The target is a STAS domain-containing protein from Micromonosporaceae, and the sequence used may represent just one domain of it.

Target: MTTRELRRVALDGELTIMTAAESKERLLTALPGSGGLRVDLAGVEEIDTAGLQVLLLTRREAESMSLPFELTAPAPGVAAVLALAGLTTAEEQ

The starting design is an 82-residue minibinder: MSEKEKKIMNKLIEILVELLLLDARAAGYKISEKEFERRKSKRVKILEEVESKEKFQRLLRISVEEDDPFTAYRKLVKVAKS

This is the structural model for those sequences.
């Protein structure tokens, strides 16, 4: 079985209550048919609890499909919030 | 946990409580404005009881894993006190 490559999804701006529904749809629709998901956070300027829930939900869905889920390149402020939530980022790129 | 981390975590918890109640309304629960504010005020006790990242992560997991948002809210309030 040839492994499908990770599908990259770049988020930008806010990952917050104001954008959570859109971000959720983008991420969850990107999983089927992929080899897993790589969420590029370099453009994300703000994250709140709703954003954390989107990421946690997407990770759970990827896990249910036995697919990898990676978060990459968060700015320091976003990385601090992710760490509180137990969401690790890819350290080796 | 550092003072800075606790401050950030507290803000995240405040938002978590409000999100669950908003999700419950969206799911069809009839929650009056007065009842919404009363239930949201439970965040005060939650902030007093949640002093570790591990407990915060447990509350987050409840909010994601419970399909029914009002059930998630009630479970979150109960677990925060444990």
């Amino acid at each position: 079985m040839t492994t499908r490559e990770l599908r990259r999804v770049a988020l930008d701006g806010e990952l917050t209550i104001m954008t959570a529904a859109e971000s959720k749809e983008r991420l969850l629709t990107a999983l089927p048919g992929s080899g897993g998901l790589r969420v590029d956070l370099a453009g994300v300027e703000e994250i709140d609890t709703a954003g954390l829930q989107v990421l946690l939900l997407t990770r759970r869905e990827a896990e249910s499909m036995s697919l990898p889920f990676e978060l990459t390149a968060p700015a320091p402020g976003v990385a601090a919030v992710l760490a509180l939530a137990g969401l690790t980022t890819a350290e080796e790129q | 946990m550092s003072e800075k981390e606790k401050k950030i975590m507290n803000k995240l918890i405040e938002i978590l409580v409000e999100l669950l109640l908003l999700d419950a309304r969206a799911a069809g629960y009839k929650i009056s404005e007065k009842e919404f504010e009363r239930r949201k005020s439970k965040r005060v006790k939650i902030l007093e009881e949640v002093e570790s990242k591990e407990k915060f992560q447990r509350l987050l997991r409840i909010s994601v894993e419970e399909d029914d948002p009002f059930t998630a809210y009630r479970k979150l309030v109960k677990v925060a006190k444990s």

The site is mostly helical. It includes a hydrophobic surface formed by target L52, L56, L57, V81, L84 and A85, the polar D48, T49 and Q53, and I17 in a loop. The binder's first helix lays L12, I15, L16 and L19 around target T49, while its third brings Q57, L60, S63 and V64 against the rest. Both helices touch target L84.

Every structure here, and every gain, loss or tie, comes from computation rather than measurement. Each mutant is built on and compared with the incumbent, the best design so far.

## L19A and K53M

This double mutant is far inferior by the score. Binder L19 rests against target I17, T49 and A50, whereas alanine makes no lasting contact. Methionine at binder position 53 still meets target L84, and binder V64 loses target L56. The vacated space at 19 is the likelier cause, though the mutations are not separated.

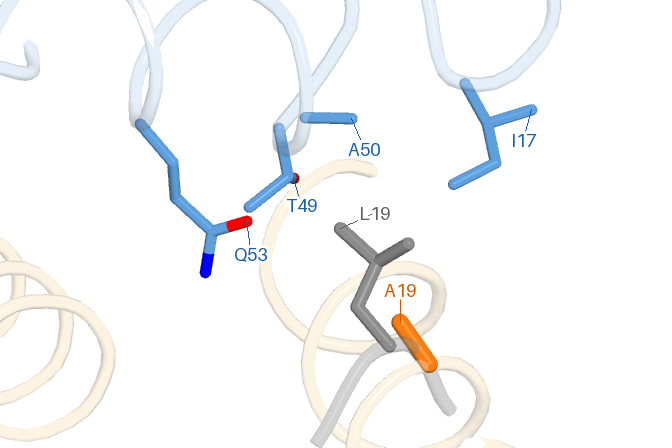
L19A beside target I17, T49, A50 and Q53, with the old side chain gray, the new one orange and target residues blue. In every panel, a dashed line is a polar contact in that particular model; the text counts only contacts that most of the models share.

## I8L

I8L leaves the score essentially unchanged. Leucine keeps isoleucine's contact with target L84 and adds A80 and V81, while binder E5 loses L84. Touching more residues brings no evident advantage, and the starting design stays.

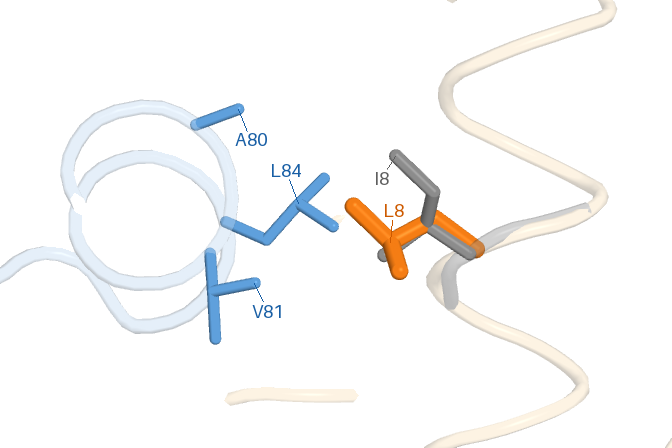
I8L with target A80, V81 and L84.

## L16N

With L16N, we expect a much weaker binder. Asparagine still touches target T49, but contacts shift elsewhere: binder L12 loses target V81 and V64 loses target L56, while M9 gains target L84 and L60 a backbone hydrogen bond with target Q53. A small amide, less hydrophobic and less suited to a helix, may unsettle how the binder sits.

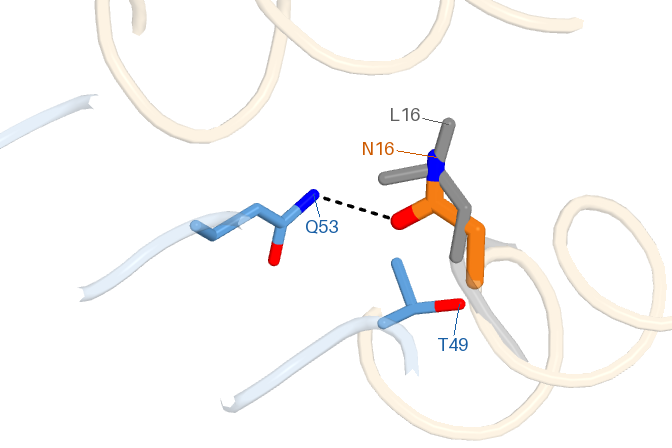
L16N near target T49 and Q53.

## L19W

The L19W mutant is markedly inferior by the score. Tryptophan retains leucine's partners, target I17, T49 and A50, and reaches D48 too. Since no partner is lost, I suspect the indole is too bulky to fit this patch comfortably.

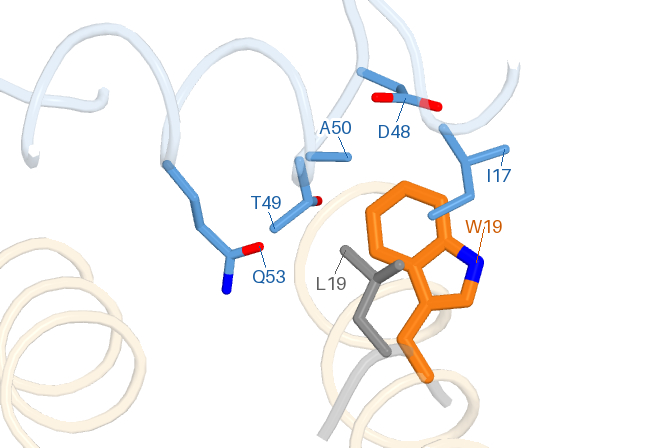
L19W among target I17, D48, T49, A50 and Q53.

## I15L and L19D

Together, I15L and L19D are expected to weaken binding. Binder position 15 goes from resting on target T49 to grazing D48 and T49, and aspartate at 19 only brushes target I17. A short carboxylate is a poor substitute for leucine on a largely nonpolar patch, but either mutation could contribute.

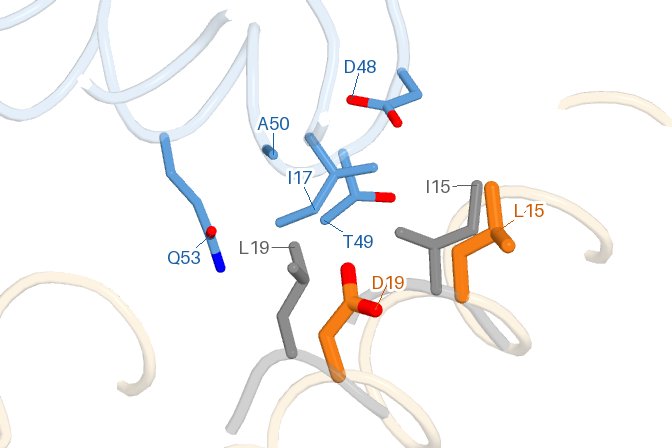
I15L and L19D with target I17, D48, T49, A50 and Q53.

## L16I

By the score, L16I is inferior. Both isomers lie against target T49, so the contacts do not explain the difference. Isoleucine branches at its beta carbon, which may suit this helical position less well.

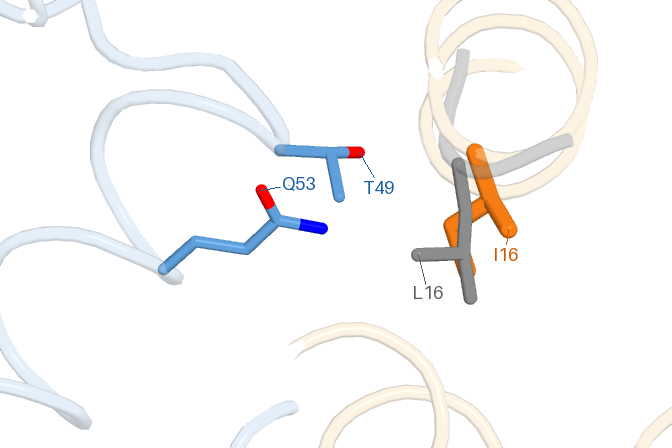
L16I beside target T49 and Q53.

## L22E and K53P

L22E with K53P scores about level with the incumbent. Binder position 22 has no persistent target contact either way, and proline at 53 touches target L84 as lysine does, although binder E5 loses that residue. The lysine's charge seems dispensable. Neither mutation is retained.

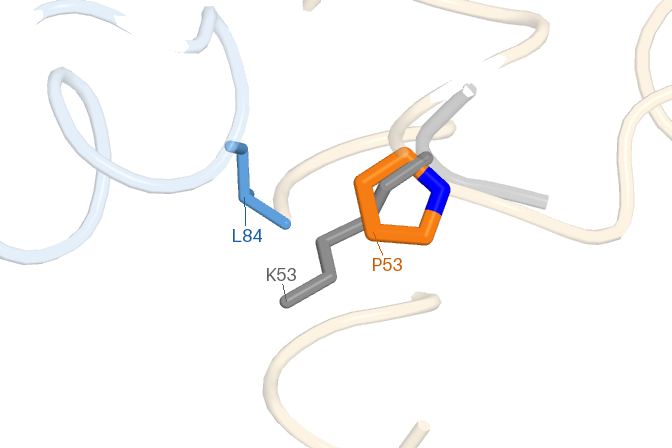
K53P next to target L84.

## I15E and E33D

Combining I15E and E33D gives what is expected to be a stronger binder. Where isoleucine simply leans on target T49, glutamate keeps that contact and hydrogen-bonds to both its side chain and its backbone. Those bonds may outweigh the like charge of nearby target D48 and the loss of binder E5's contact with target L84.

Binder position 33, in the second helix, makes no sustained target contact before or after. I15E is therefore the more plausible source of the gain, but it is never tested alone. This mutant becomes the incumbent, and both mutations carry forward.

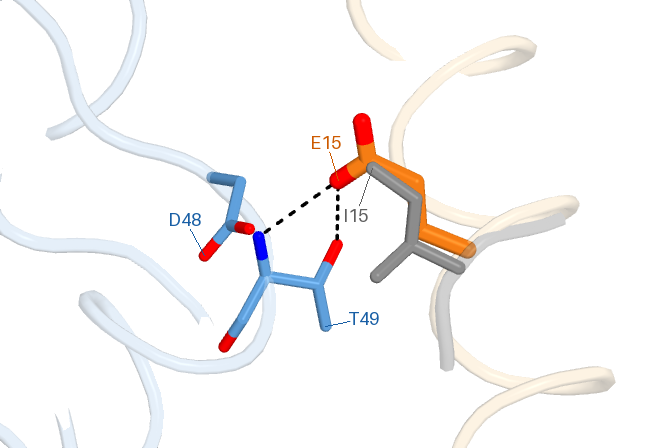
I15E with target D48 and T49.

## L60V and E65D

Against the new incumbent, L60V with E65D is inferior by the score. Binder L60 spans target L56 and A85, while the shorter valine reaches only L56, and binder L19 also loses target T49. Aspartate at 65 forms a salt bridge with target R60, which glutamate merely skims. The lost hydrophobic packing may cost more than the bridge returns.

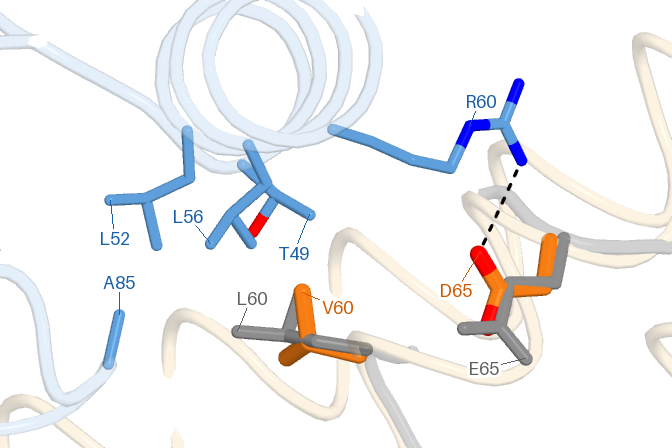
L60V and E65D with target T49, L52, L56, R60 and A85.

## L16Y and E65D

Pairing L16Y with E65D makes no appreciable difference to predicted binding, and the incumbent stands. Tyrosine takes over leucine's contact with target T49, the bridge to target R60 forms again, and binder V64 trades target Q53 for R60. Position 16 may accept a sizeable hydrophobic group without beta branching, although E65D could be masking a cost.

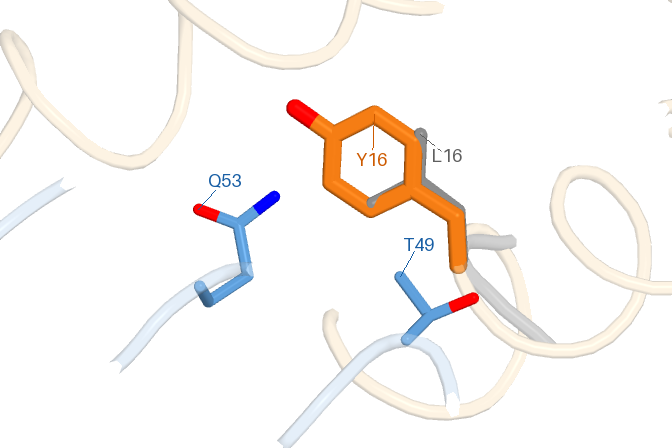
L16Y near target T49 and Q53.

## M9L

M9L is expected to be a weaker binder. Methionine and leucine both make only glancing contact with target L84. Binder F56 actually gains target L52 and A85, and binder L60 gains L52, so the contacts offer no clear reason for the decline.

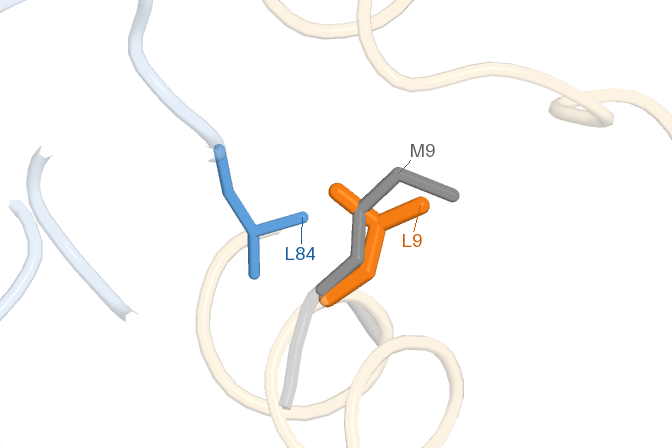
M9L beside target L84.

## L60W

For L60W, the score is far inferior. Tryptophan keeps target L56, gives up A85 and spreads across T49, L52 and Q53. Binder L12 loses target L52 and V64 loses target Q53, though E5 regains target L84. The ring appears to crowd out its neighbours. Notably, both replacements tried at 60 forfeit target A85.

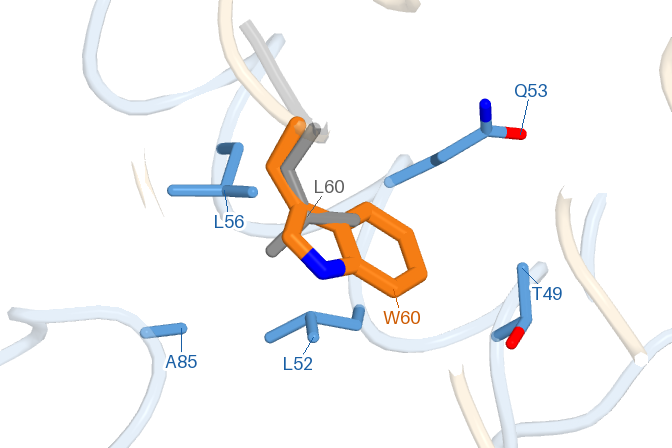
L60W among target T49, L52, Q53, L56 and A85.

## M1W

A much weaker binder is expected from M1W. This terminal binder residue scarcely reaches target L84 as either methionine or tryptophan, and the only other change is that binder E5 recovers L84. Nothing in these contacts accounts for so large a drop.

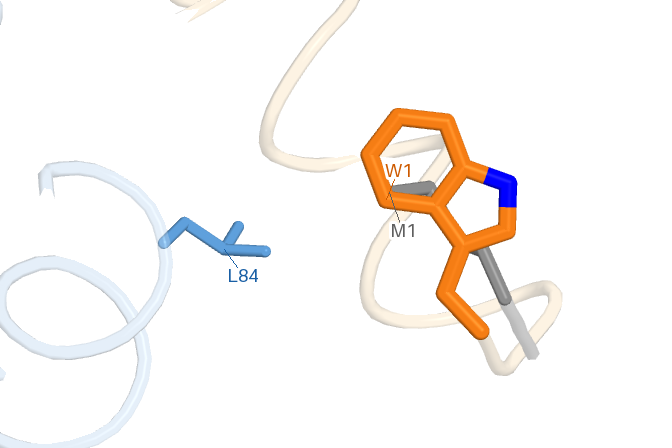
M1W with target L84.

## K53Q and E65D

The mutant carrying K53Q and E65D roughly ties with the incumbent and is not kept. Glutamine lies against target L84 just as lysine does, and binder D65 again pairs with target R60. That bridge has now appeared in two neutral mutants, suggesting that it adds little and that L60V was the liability in the earlier pair.

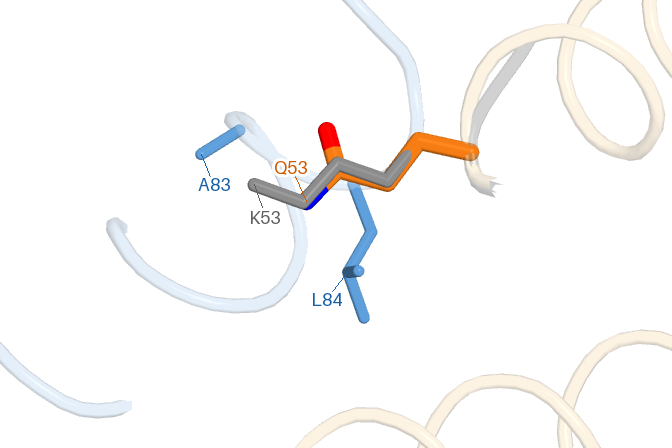
K53Q beside target A83 and L84.

## S63T

S63T proves inferior by the score. Threonine preserves serine's hydrogen bond to target Q53, but neighbouring binder V64 loses its contact with that glutamine. The added methyl may disturb the local fit even though the hydroxyl still finds its partner.

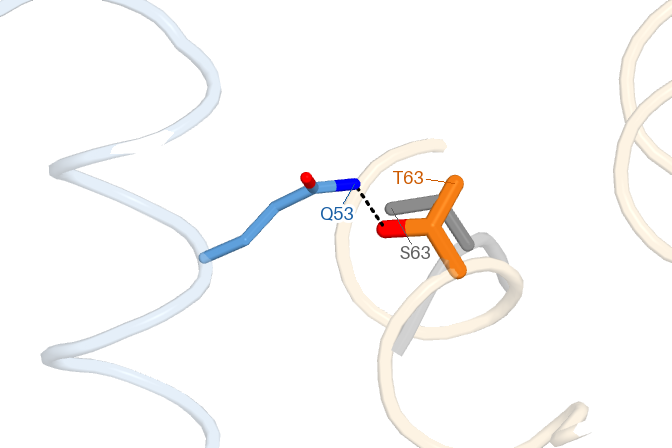
S63T next to target Q53.

## E49K

E49K is superior by the score and becomes the incumbent. Binder position 49, in the second helix, has no stable target contact with either side chain. Elsewhere, binder E5 regains target L84, E15 settles against target D48, and V64 loses target L56. The effect is presumably indirect, perhaps through the binder's charge or conformation, and the contacts do not settle which.

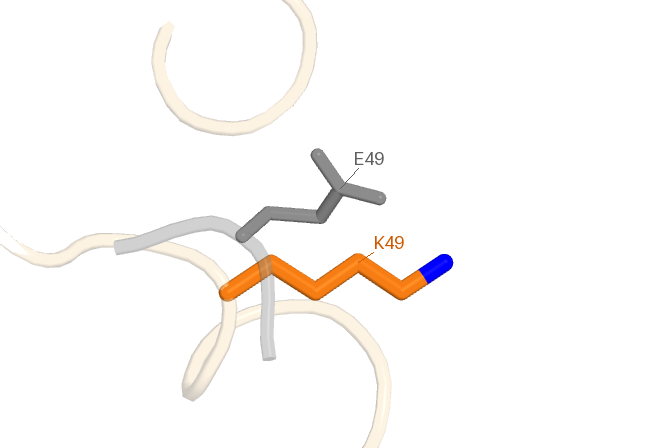
E49K, with no target residue close enough to be drawn.

## The resulting design

The best design overall carries I15E, E33D and E49K. It is far superior to the start by the score, and its interface is predicted with confidence.

Final sequence: MSEKEKKIMNKLIEELVELLLLDARAAGYKISDKEFERRKSKRVKILEKVESKEKFQRLLRISVEEDDPFTAYRKLVKVAKS

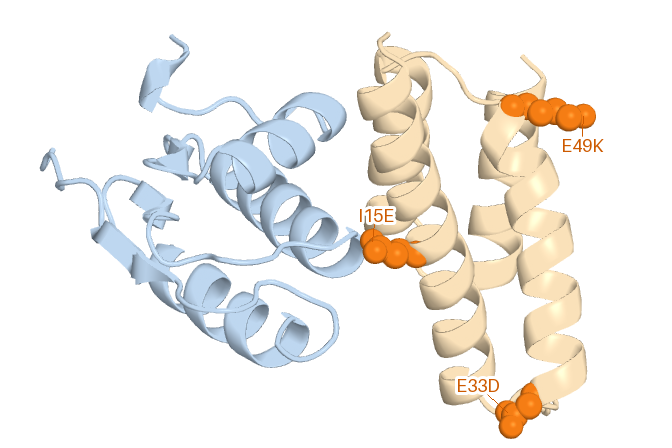
The whole final complex, with the target pale blue, the binder pale orange and side chains that differ from the start as orange spheres.

## What the predictions favor

The predictions favor medium-sized hydrophobic side chains at the centre of the interface. Keep binder L19 over target I17, T49 and A50, and binder L60 across target L56 and A85; designs with smaller residues or tryptophan at either position fare worse. Leucine also suits binder position 16, where tyrosine appears tolerable but asparagine and isoleucine are disfavored. Binder L12, Q57 and V64 maintain contacts throughout the best designs, but are never mutated.

The polar target residues appear to want well-placed hydrogen-bonding partners: glutamate at binder position 15 for target T49, with the caveat that it arrives alongside E33D, and serine rather than threonine at 63 for target Q53. Near target L84, binder positions 8 and 53 look more permissive. Lysine at binder position 49 and the original methionines at 1 and 9 are preferred over the alternatives tried, for reasons that remain unclear. Avoid adding bulk merely to touch more of the target, and do not count on a salt bridge to target R60 to improve predicted binding.